# Mutating a nanobody against ThiS

The surface this nanobody covers on ThiS, a thiamine biosynthesis protein from Eubacteriales, combines short stretches of strand, neighboring loops and the C-terminal tail.

Target sequence: MRVAVELKGPLAVSRGEKHIILVVPPRATVRDVLIKLGLDEKHVGLLAINNVKVNLDSCLGEDVNLTVFPVVAGG

Starting nanobody: QVQLQESGGGLVQAGGSLRLSCAASGSIYALIMMGWYRQAPGKQRELVAHSYLGGATDYADSVKGRFTISRDNAKNTVYLQMNSLKPEDTAVYYCNAEELDRGGRINDYWGQGTQVTVSS

This is the structural model for those sequences.
């Protein structure tokens, strides 16, 4: 299943891409996507699927837009 | 809901400086991003800068080193210091905010815009 990922702010700069399309297994979680992208959880703040806040353990749906924000509070 | 009010636009000669301000008001839970976009006549709206609540920033390549974004979280206000202005910086500058509401939704808000005109 396909996931469109948008990386916000410095997350896009350090990776060199702000928009990424991934193919992931069924029942993949947001955490699985971050691992596949090589993103360190401690540099990630807010996570959203289709503009709704989610958690690292949230399952992805079909054809979702995942938005990854940098830290919004210390860390 | 959140209202954004820009100020500080005007006419300035090339090489000059301006400082834009944008104050957010209303029912605010969390302003996770405040930033600036601009639109010149006949062009698409483009990013100028973002400032995230945790202190992270980003800039369009065309303004790096000349523009500095900052925010005062206590006042829910973002600033754009624009130095070494060029005629190509002439545009309407729009304040933009992304708010996380109490229901966990991310909402976008836009100001009315403030004109910046840089003369040669």
């Amino acid at each position: 299943m396909r996931v469109a990922v948008e990386l916000k702010g410095p997350l896009a700069v350090s990776r060199g891409e702000k928009h990424i399309i991934l193919v992931v297994p069924p029942r993949a979680t947001v955490r699985d996507v971050l691992i596949k992208l090589g993103l360190d959880e401690k540099h990630v703040g807010l996570l959203a699927i289709n503009n709704v806040k989610v958690n690292l353990d949230s399952c992805l749906g079909e054809d979702v837009n995942l938005t990854v924000f940098p830290v919004v509070a210390g860390g | 809901q959140v209202q954004l009010q820009e100020s500080g636009g005007g006419l300035v000669q090339a090489g000059g400086s301006l400082r834009l301000s944008c104050a957010a008001s209303g029912s605010i839970y969390a302003l996770i991003m405040m930033g600036w976009y601009r639109q010149a006549p006949g062009k698409q709206r483009e990013l100028v800068a973002h400032s995230y609540l945790g202190g992270a920033t980003d800039y369009a390549d065309s303004v790096k080193g000349r523009f500095t974004i900052s925010r005062d979280n206590a006042k829910n206000t973002v600033y754009l210091q624009m130095n070494s202005l060029k005629p190509e910086d002439t545009a309407v500058y729009y304040c933009n905010a992304e708010e996380l509401d109490r229901g966990g939704r991310i909402n976008d808000y836009w100001g009315q815009g403030t004109q910046v005109t840089v003369s040669s």

Every structure here is modelled, and each verdict on binding comes from computation rather than experiment. Numbering runs sequentially along each chain, without an antibody scheme. Mutations are always in the binder, and each trial is compared with the baseline, the best design so far.

## Tyrosine 52 to glutamate, leucine 53 to valine, alanine 56 to serine

Can the binder's CDR2 loop become more polar? Tyr52 lies against the target's Lys8, Gly9, Phe69 and Pro70, Leu53 grazes its Val72, and Ala56 rests on its Pro10 and Pro70.

The variant ranks far worse, with no reliable pose. Putting a charge on this largely nonpolar patch is one plausible cause.

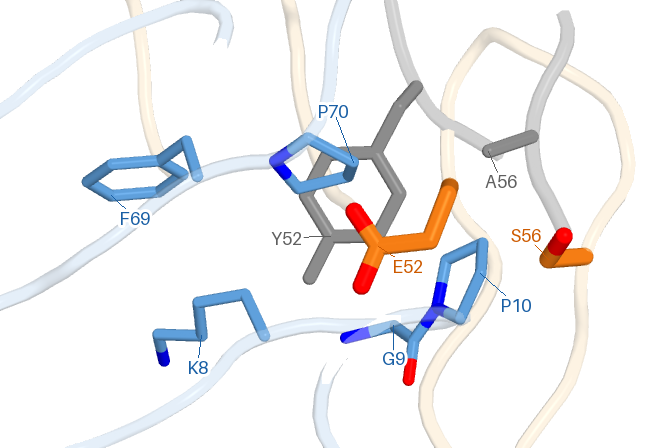
Tyrosine 52 to glutamate and alanine 56 to serine near target Phe69 and Pro70, with old side chains gray, new ones orange and target residues blue. Only one of the repeated predictions is pictured each time, with dashes for its possible hydrogen bonds; the text goes by what most predictions agree on, which may be fewer bonds.

## Glycine 54 to leucine, arginine 105 to threonine

How much do light contacts matter? Gly54 brushes the target's tail at Val71, Val72 and Ala73, while Arg105, in CDR3, skims its Asn51.

Predicted binding falls sharply, and no convincing complex forms. Leucine may crowd the tail, though the arginine's loss could also matter.

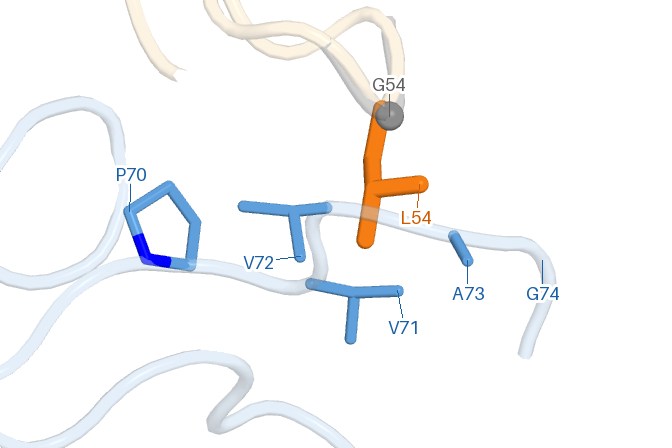
Glycine 54 to leucine, overlaid on the baseline pose beside target Val71 to Ala73.

## Alanine 30 to arginine, leucine 53 to arginine, aspartate 108 to lysine

What does added positive charge do? Ala30 and Asp108 have no steady target contact, and Leu53 only grazes the target's Val72.

The variant ranks better and becomes the baseline. Arg30 stays clear of the target, Arg53 brushes its Val72 and Ala73, and Lys108 sits near its similarly charged Lys8. The binder's Asp58 loses a hydrogen bond to the target's Gly9 backbone, which Tyr52 now bonds, and Glu98 leaves the target's Phe69. These contacts do not explain the gain.

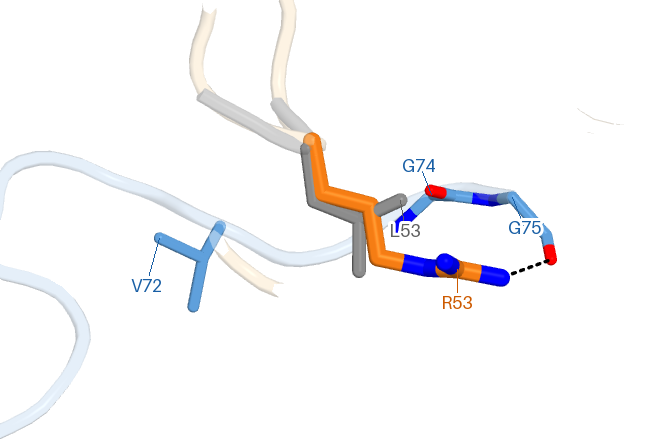
Leucine 53 to arginine beside target Val72, Gly74 and Gly75.

## Arginine 53 to isoleucine, glycine 54 to phenylalanine

Does the tail suit hydrophobic neighbors? Arg53 and Gly54 both touch it lightly, around the target's Val72 and Ala73.

This pair heavily underperforms in silico. Phe54 packs against the target's Gly45 and Val71, but Ile53 makes no lasting contact, and the binder's Ile106 leaves the target's Leu46. The ring may shift how the nanobody sits.

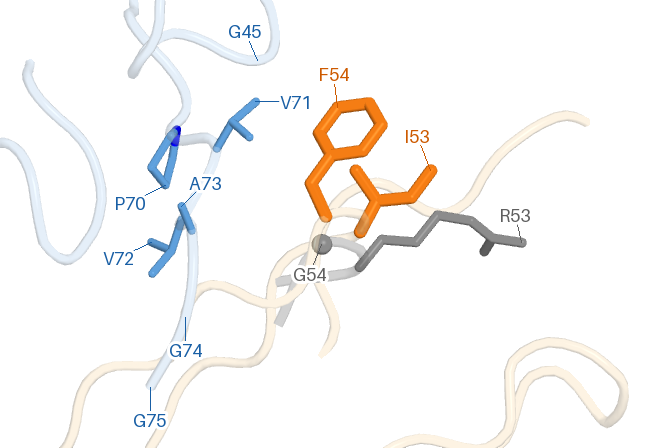
Arginine 53 to isoleucine and glycine 54 to phenylalanine near target Gly45 and the tail.

## Glycine 54 to serine, threonine 57 to glycine, arginine 105 to tyrosine

Can the interface's fringe be reshaped? Gly54 borders the tail, Threonine at position 57 skims the target's Pro10, and Arg105 skims its Asn50, Asn51 and Val52.

The result is a much poorer predicted binder, without a dependable pose. Removing one glycine and adding another might alter CDR2's shape.

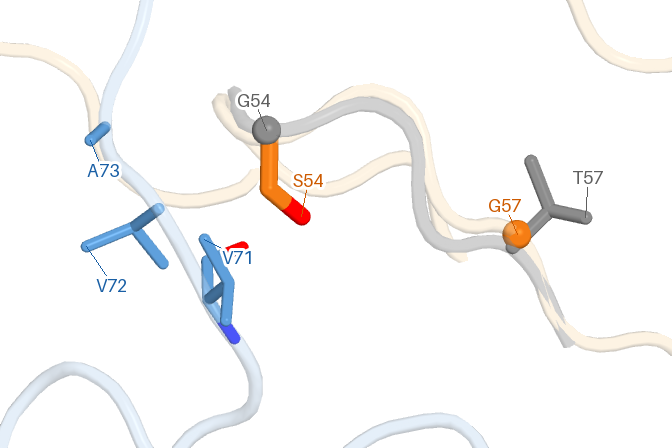
Glycine 54 to serine and threonine 57 to glycine, overlaid on the baseline pose near target Val71 to Ala73.

## Tyrosine 52 to phenylalanine, glycine 54 to histidine

What if a hydrogen-bonding group moves along the loop? Tyr52 covers the patch around the target's Phe69 and bonds its Gly9 backbone, while Gly54 brushes the tail.

The design ranks worse. Phe52 keeps the packing without the bond. His54 packs against the target's Val72 and Ala73 and bonds the Ala73 backbone, and Glu98 regains the target's Phe69. The new contacts may come with loop strain.

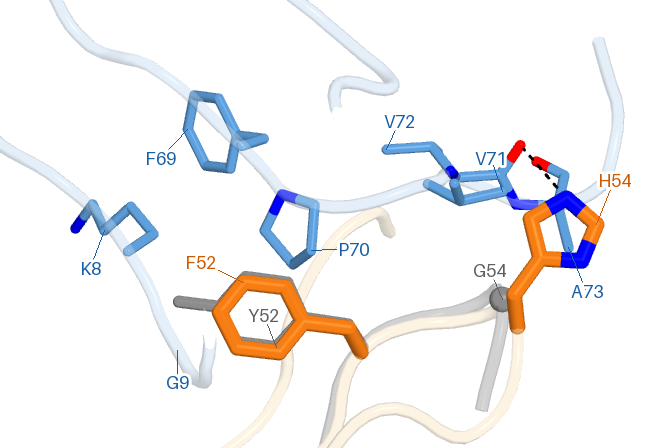
Tyrosine 52 to phenylalanine and glycine 54 to histidine near target Gly9, Phe69, Val72 and Ala73.

## Glycine 54 to leucine, arginine 105 to histidine, lysine 108 to glutamine

How does leucine 54 fare with less positive charge in CDR3? Gly54 edges the tail, Arg105 edges the target's Asn51 loop, and Lys108 is near its Lys8.

The combination is predicted to diminish binding greatly, and its placement is uncertain. Any relief of repulsion is apparently outweighed by the other changes.

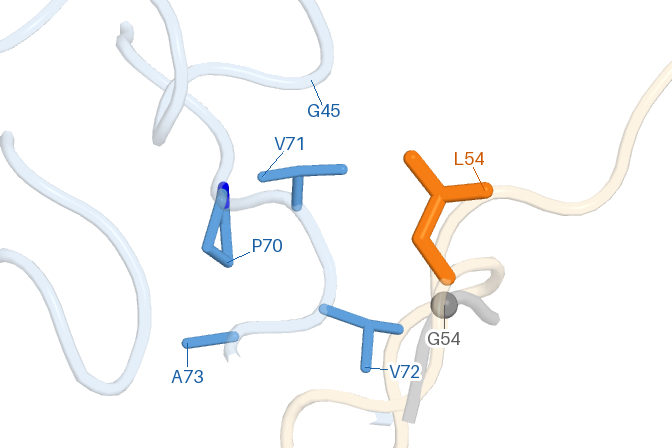
Glycine 54 to leucine near target Gly45 and Pro70 to Ala73.

## Glutamate 98 to aspartate, arginine 105 to tyrosine

Is a shorter acid equivalent? Glu98 forms a salt bridge with the target's Lys8, and Arg105 lightly touches its Asn50 to Val52.

The variant ranks far worse and finds no trustworthy pose. Aspartate may fall short of the lysine, but Tyr105 could equally be responsible.

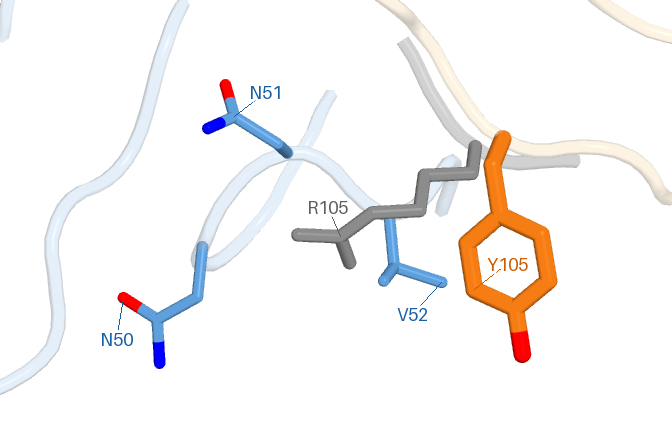
Arginine 105 to tyrosine, overlaid on the baseline pose beside target Asn50, Asn51 and Val52.

## Tyrosine 52 to phenylalanine, arginine 53 to leucine, glutamate 98 to leucine

Can nonpolar packing replace polar bonds? Tyr52 bonds the target's Gly9, Arg53 brushes its tail, and Glu98 pairs with its Lys8.

This version underperforms in silico. Phe52, Leu53 and the binder's Ile32 all meet the target's Val72, and Leu98 meets its Phe69. However, the salt bridge and Gly9 bond vanish, and Ile106 leaves the target's Leu46. Depriving Lys8 of its partner may cost more than the packing returns.

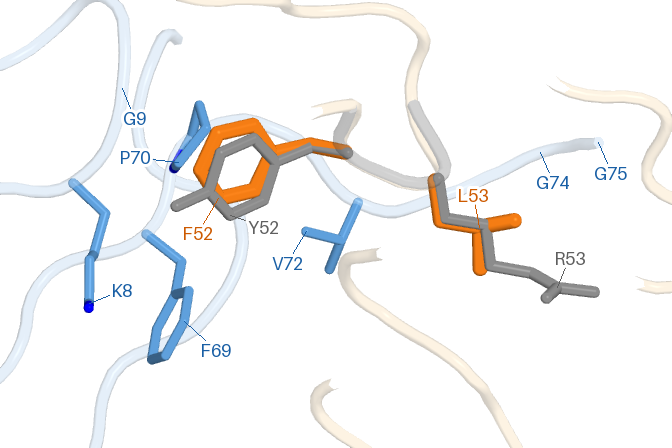
Tyrosine 52 to phenylalanine and arginine 53 to leucine near target Phe69, Pro70 and Val72.

## Tyrosine 52 to leucine, arginine 53 to asparagine

Does position 52 need a ring? Tyr52 spans the target's Lys8, Gly9, Phe69 and Pro70, and Arg53 skims its Val72 and Ala73.

Computed binding drops steeply. Leu52 retains only Pro70, and Asn53 just grazes Val72. The binder's Ala56 loses both target prolines, though Ile106 gains the target's Ala48. Leucine seems to lack the flat breadth to cover this patch.

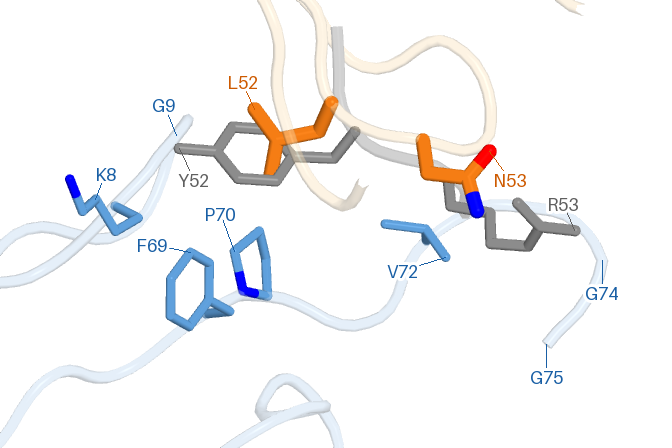
Tyrosine 52 to leucine and arginine 53 to asparagine near target Phe69, Pro70 and Val72.

## Tyrosine 52 to arginine, leucine 100 to aspartate

Can charges stand in at two packing positions? Tyr52 lies against the target's Lys8 and Phe69, and Leu100 against its Lys53.

The pair ranks far worse, leaving the complex unresolved. Aspartate could in principle attract the lysine, but it sacrifices nonpolar packing, while Arg52 would probably repel the target's Lys8.

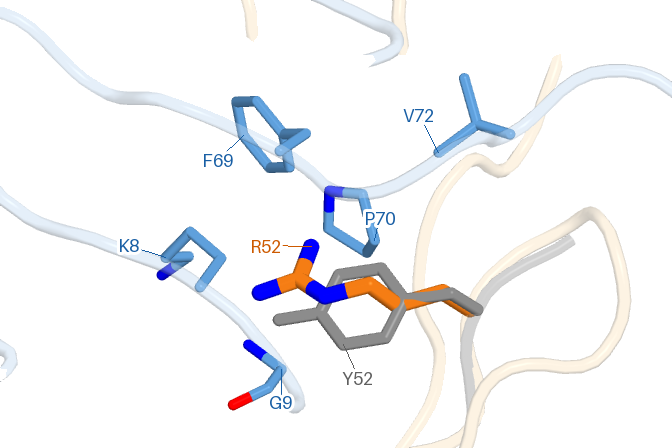
Tyrosine 52 to arginine, overlaid on the baseline pose near target Lys8, Phe69 and Pro70.

## Alanine 56 to glutamate, aspartate 58 to glycine, isoleucine 106 to leucine

What happens when both loops change? Ala56 rests on the target's prolines and Asp58 on its Gly9. Ile106 packs against its Leu46 and Phe69 and makes a backbone hydrogen bond with its Asn51.

The outcome is a far poorer predicted binder. Leu106 keeps that bond and packs against the target's Ala48, Asn51, Thr67 and Phe69. Glu56 holds only Pro10, and Gly58 loses contact. Nearby, the binder's His50 gains Gly9 and Glu98 gains Phe69, while Tyr52 trades Lys8 for Val72. CDR2 may be displaced despite the new packing.

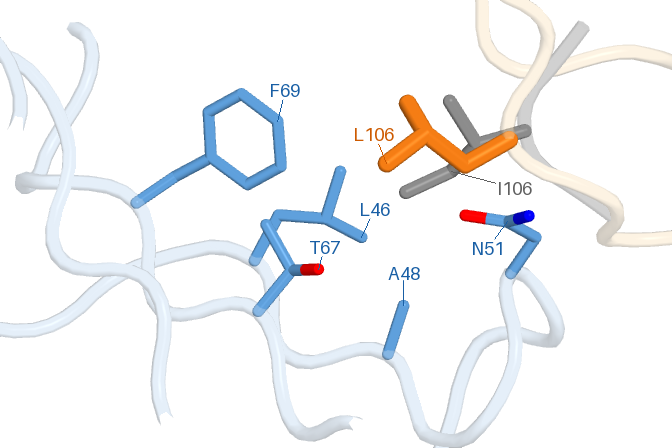
Isoleucine 106 to leucine among target Leu46, Ala48, Asn51, Thr67 and Phe69.

## Tyrosine 52 to phenylalanine, glutamate 99 to aspartate

What do two conservative mutations do? Tyr52 packs around the target's Phe69 and bonds its Gly9, while Glu99 has no steady target contact.

The variant outperforms the baseline in silico and replaces it. Phe52 gives up the bond but adds the target's Val72, as does Ile32. Arg53 now packs on Val72 and bonds the target's Gly74 backbone. Ile106 leaves the target's Leu46, and Lys108 moves away from its Lys8. A snugger fit against the tail may help, although Asp99, still out of contact, could contribute indirectly.

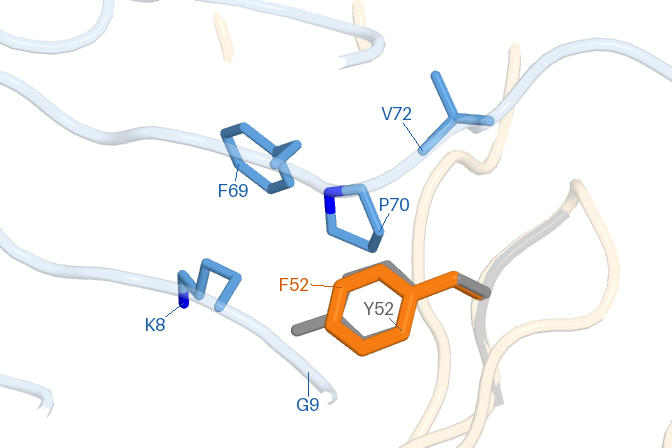
Tyrosine 52 to phenylalanine among target Lys8, Gly9, Phe69, Pro70 and Val72.

## Glycine 54 to valine, glutamate 98 to serine, leucine 100 to tyrosine

Do the target's lysines accept hydroxyl-bearing partners? Glu98 pairs with its Lys8 and Leu100 leans on its Lys53, while Gly54 borders the tail.

These mutations are predicted to diminish binding severely, and no clear pose emerges. Serine cannot form the salt bridge, and valine may constrain CDR2.

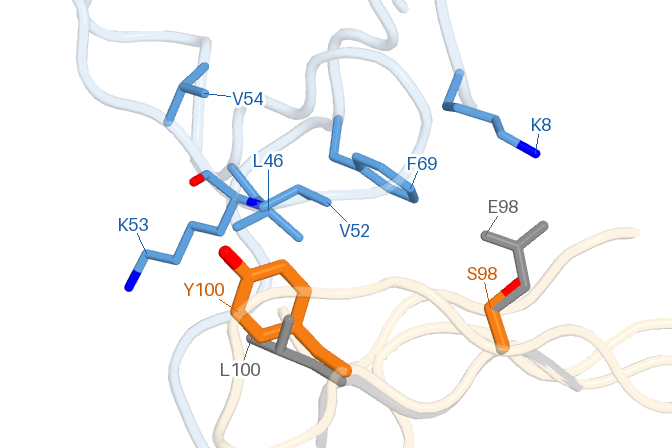
Glutamate 98 to serine and leucine 100 to tyrosine, overlaid on the baseline pose near target Lys8 and Lys53.

## Phenylalanine 52 to glutamine, aspartate 58 to serine, isoleucine 106 to tyrosine

Can an aromatic ring move between loops? Phe52 and Ile106 both contact the target's Phe69, with Ile106 also holding its Asn51, and Asp58 rests on its Gly9.

The design ranks far worse, with no credible placement. Glutamine probably covers the nonpolar patch poorly, and tyrosine may be too bulky at 106.

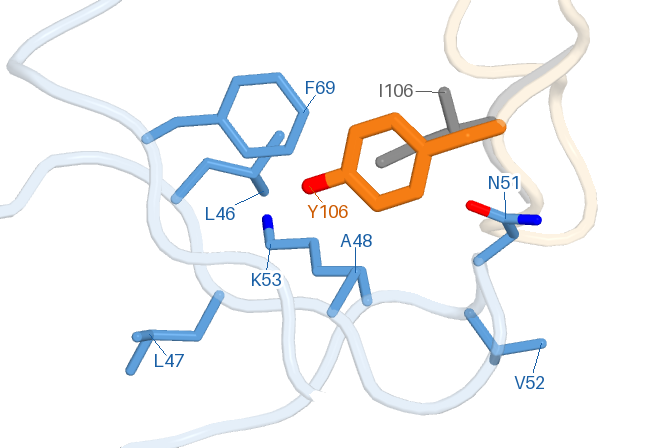
Isoleucine 106 to tyrosine, overlaid on the baseline pose near target Leu46, Asn51 and Phe69.

## Phenylalanine 52 to histidine, arginine 53 to lysine, lysine 108 to glycine

Are a different ring and a different base interchangeable with these? Phe52 spans the target's Lys8 to Val72 patch, Arg53 holds its Val72 and Gly74, and Lys108 grazes its Asn51.

The variant underperforms badly in silico, with no settled pose. Histidine's smaller, polar ring may pack less well, and lysine may not reproduce arginine's hydrogen bond.

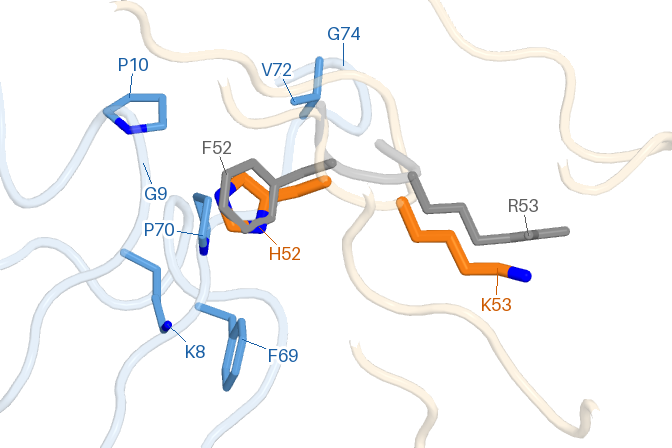
Phenylalanine 52 to histidine and arginine 53 to lysine near target Phe69, Val72 and Gly74.

## Phenylalanine 52 to tyrosine, glycine 54 to serine

What do two added hydroxyls bring? Phe52 packs against the target's Lys8, Gly9, Phe69, Pro70 and Val72, while Gly54 lightly touches the tail.

The pair ranks far worse. Tyr52 bonds the target's Gly9 again, Ser54 bonds its Val71 backbone and packs on Val72, and Ile106 regains its Leu46. Yet Tyr52 and Ile32 both lose Val72. Since earlier baselines tolerated tyrosine, suspicion leans toward the lost glycine.

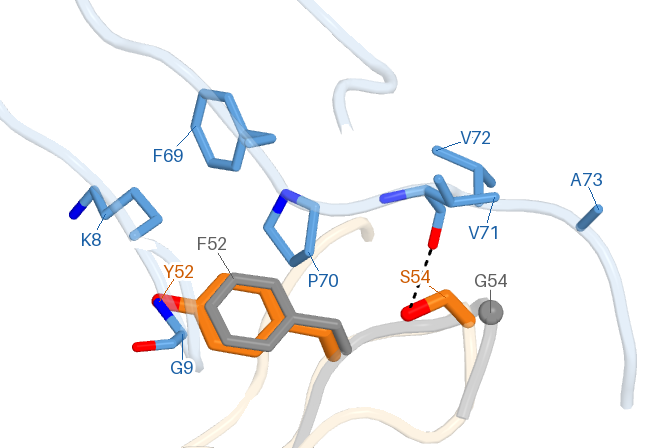
Phenylalanine 52 to tyrosine and glycine 54 to serine near target Gly9, Val71 and Val72.

## What this surface asks of a binder

The best design overall carries Arg30, Phe52, Arg53, Asp99 and Lys108. It ranks far better than the start, and its predicted interface is confident.

Final nanobody: QVQLQESGGGLVQAGGSLRLSCAASGSIYRLIMMGWYRQAPGKQRELVAHSFRGGATDYADSVKGRFTISRDNAKNTVYLQMNSLKPEDTAVYYCNAEDLDRGGRINKYWGQGTQVTVSS

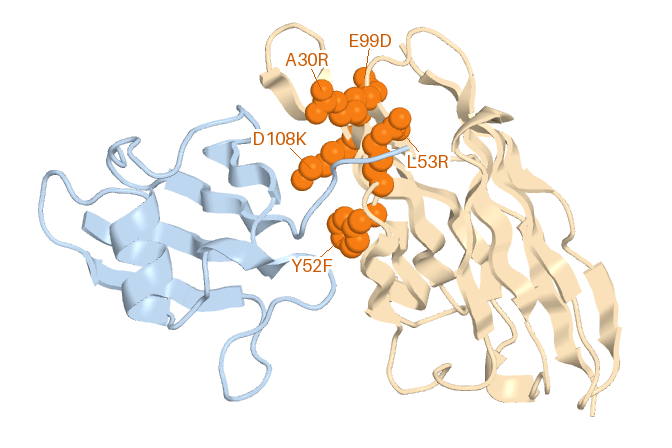
The final complex, with the target pale blue, the binder pale orange and side chains that differ from the start as orange spheres.

The predictions favor a broad aromatic ring at binder position 52, covering the target's Lys8, Gly9, Phe69, Pro70 and Val72. Phenylalanine features in the best design, though also in poorer ones. Around it, Ile32 adds nonpolar packing on Phe69 and Val72, small Ala56 fits against the prolines, Asp58 rests on Gly9, and long Arg53 reaches the tail's backbone.

In CDR3, they favor Glu98 for its salt bridge with the target's Lys8, and aliphatic side chains at 100 and 106 against its Lys53 and Phe69. The binder's Gly104 and Ile106 also make backbone hydrogen bonds with the target's Lys53 and Asn51.

Mutations always came in groups, so individual blame remains an inference. Still, every variant that replaced Gly54, Glu98 or Arg105 ranked worse, as did every one with something other than tyrosine or phenylalanine at 52. The predictions favor avoiding those changes, even where a replacement makes additional contacts.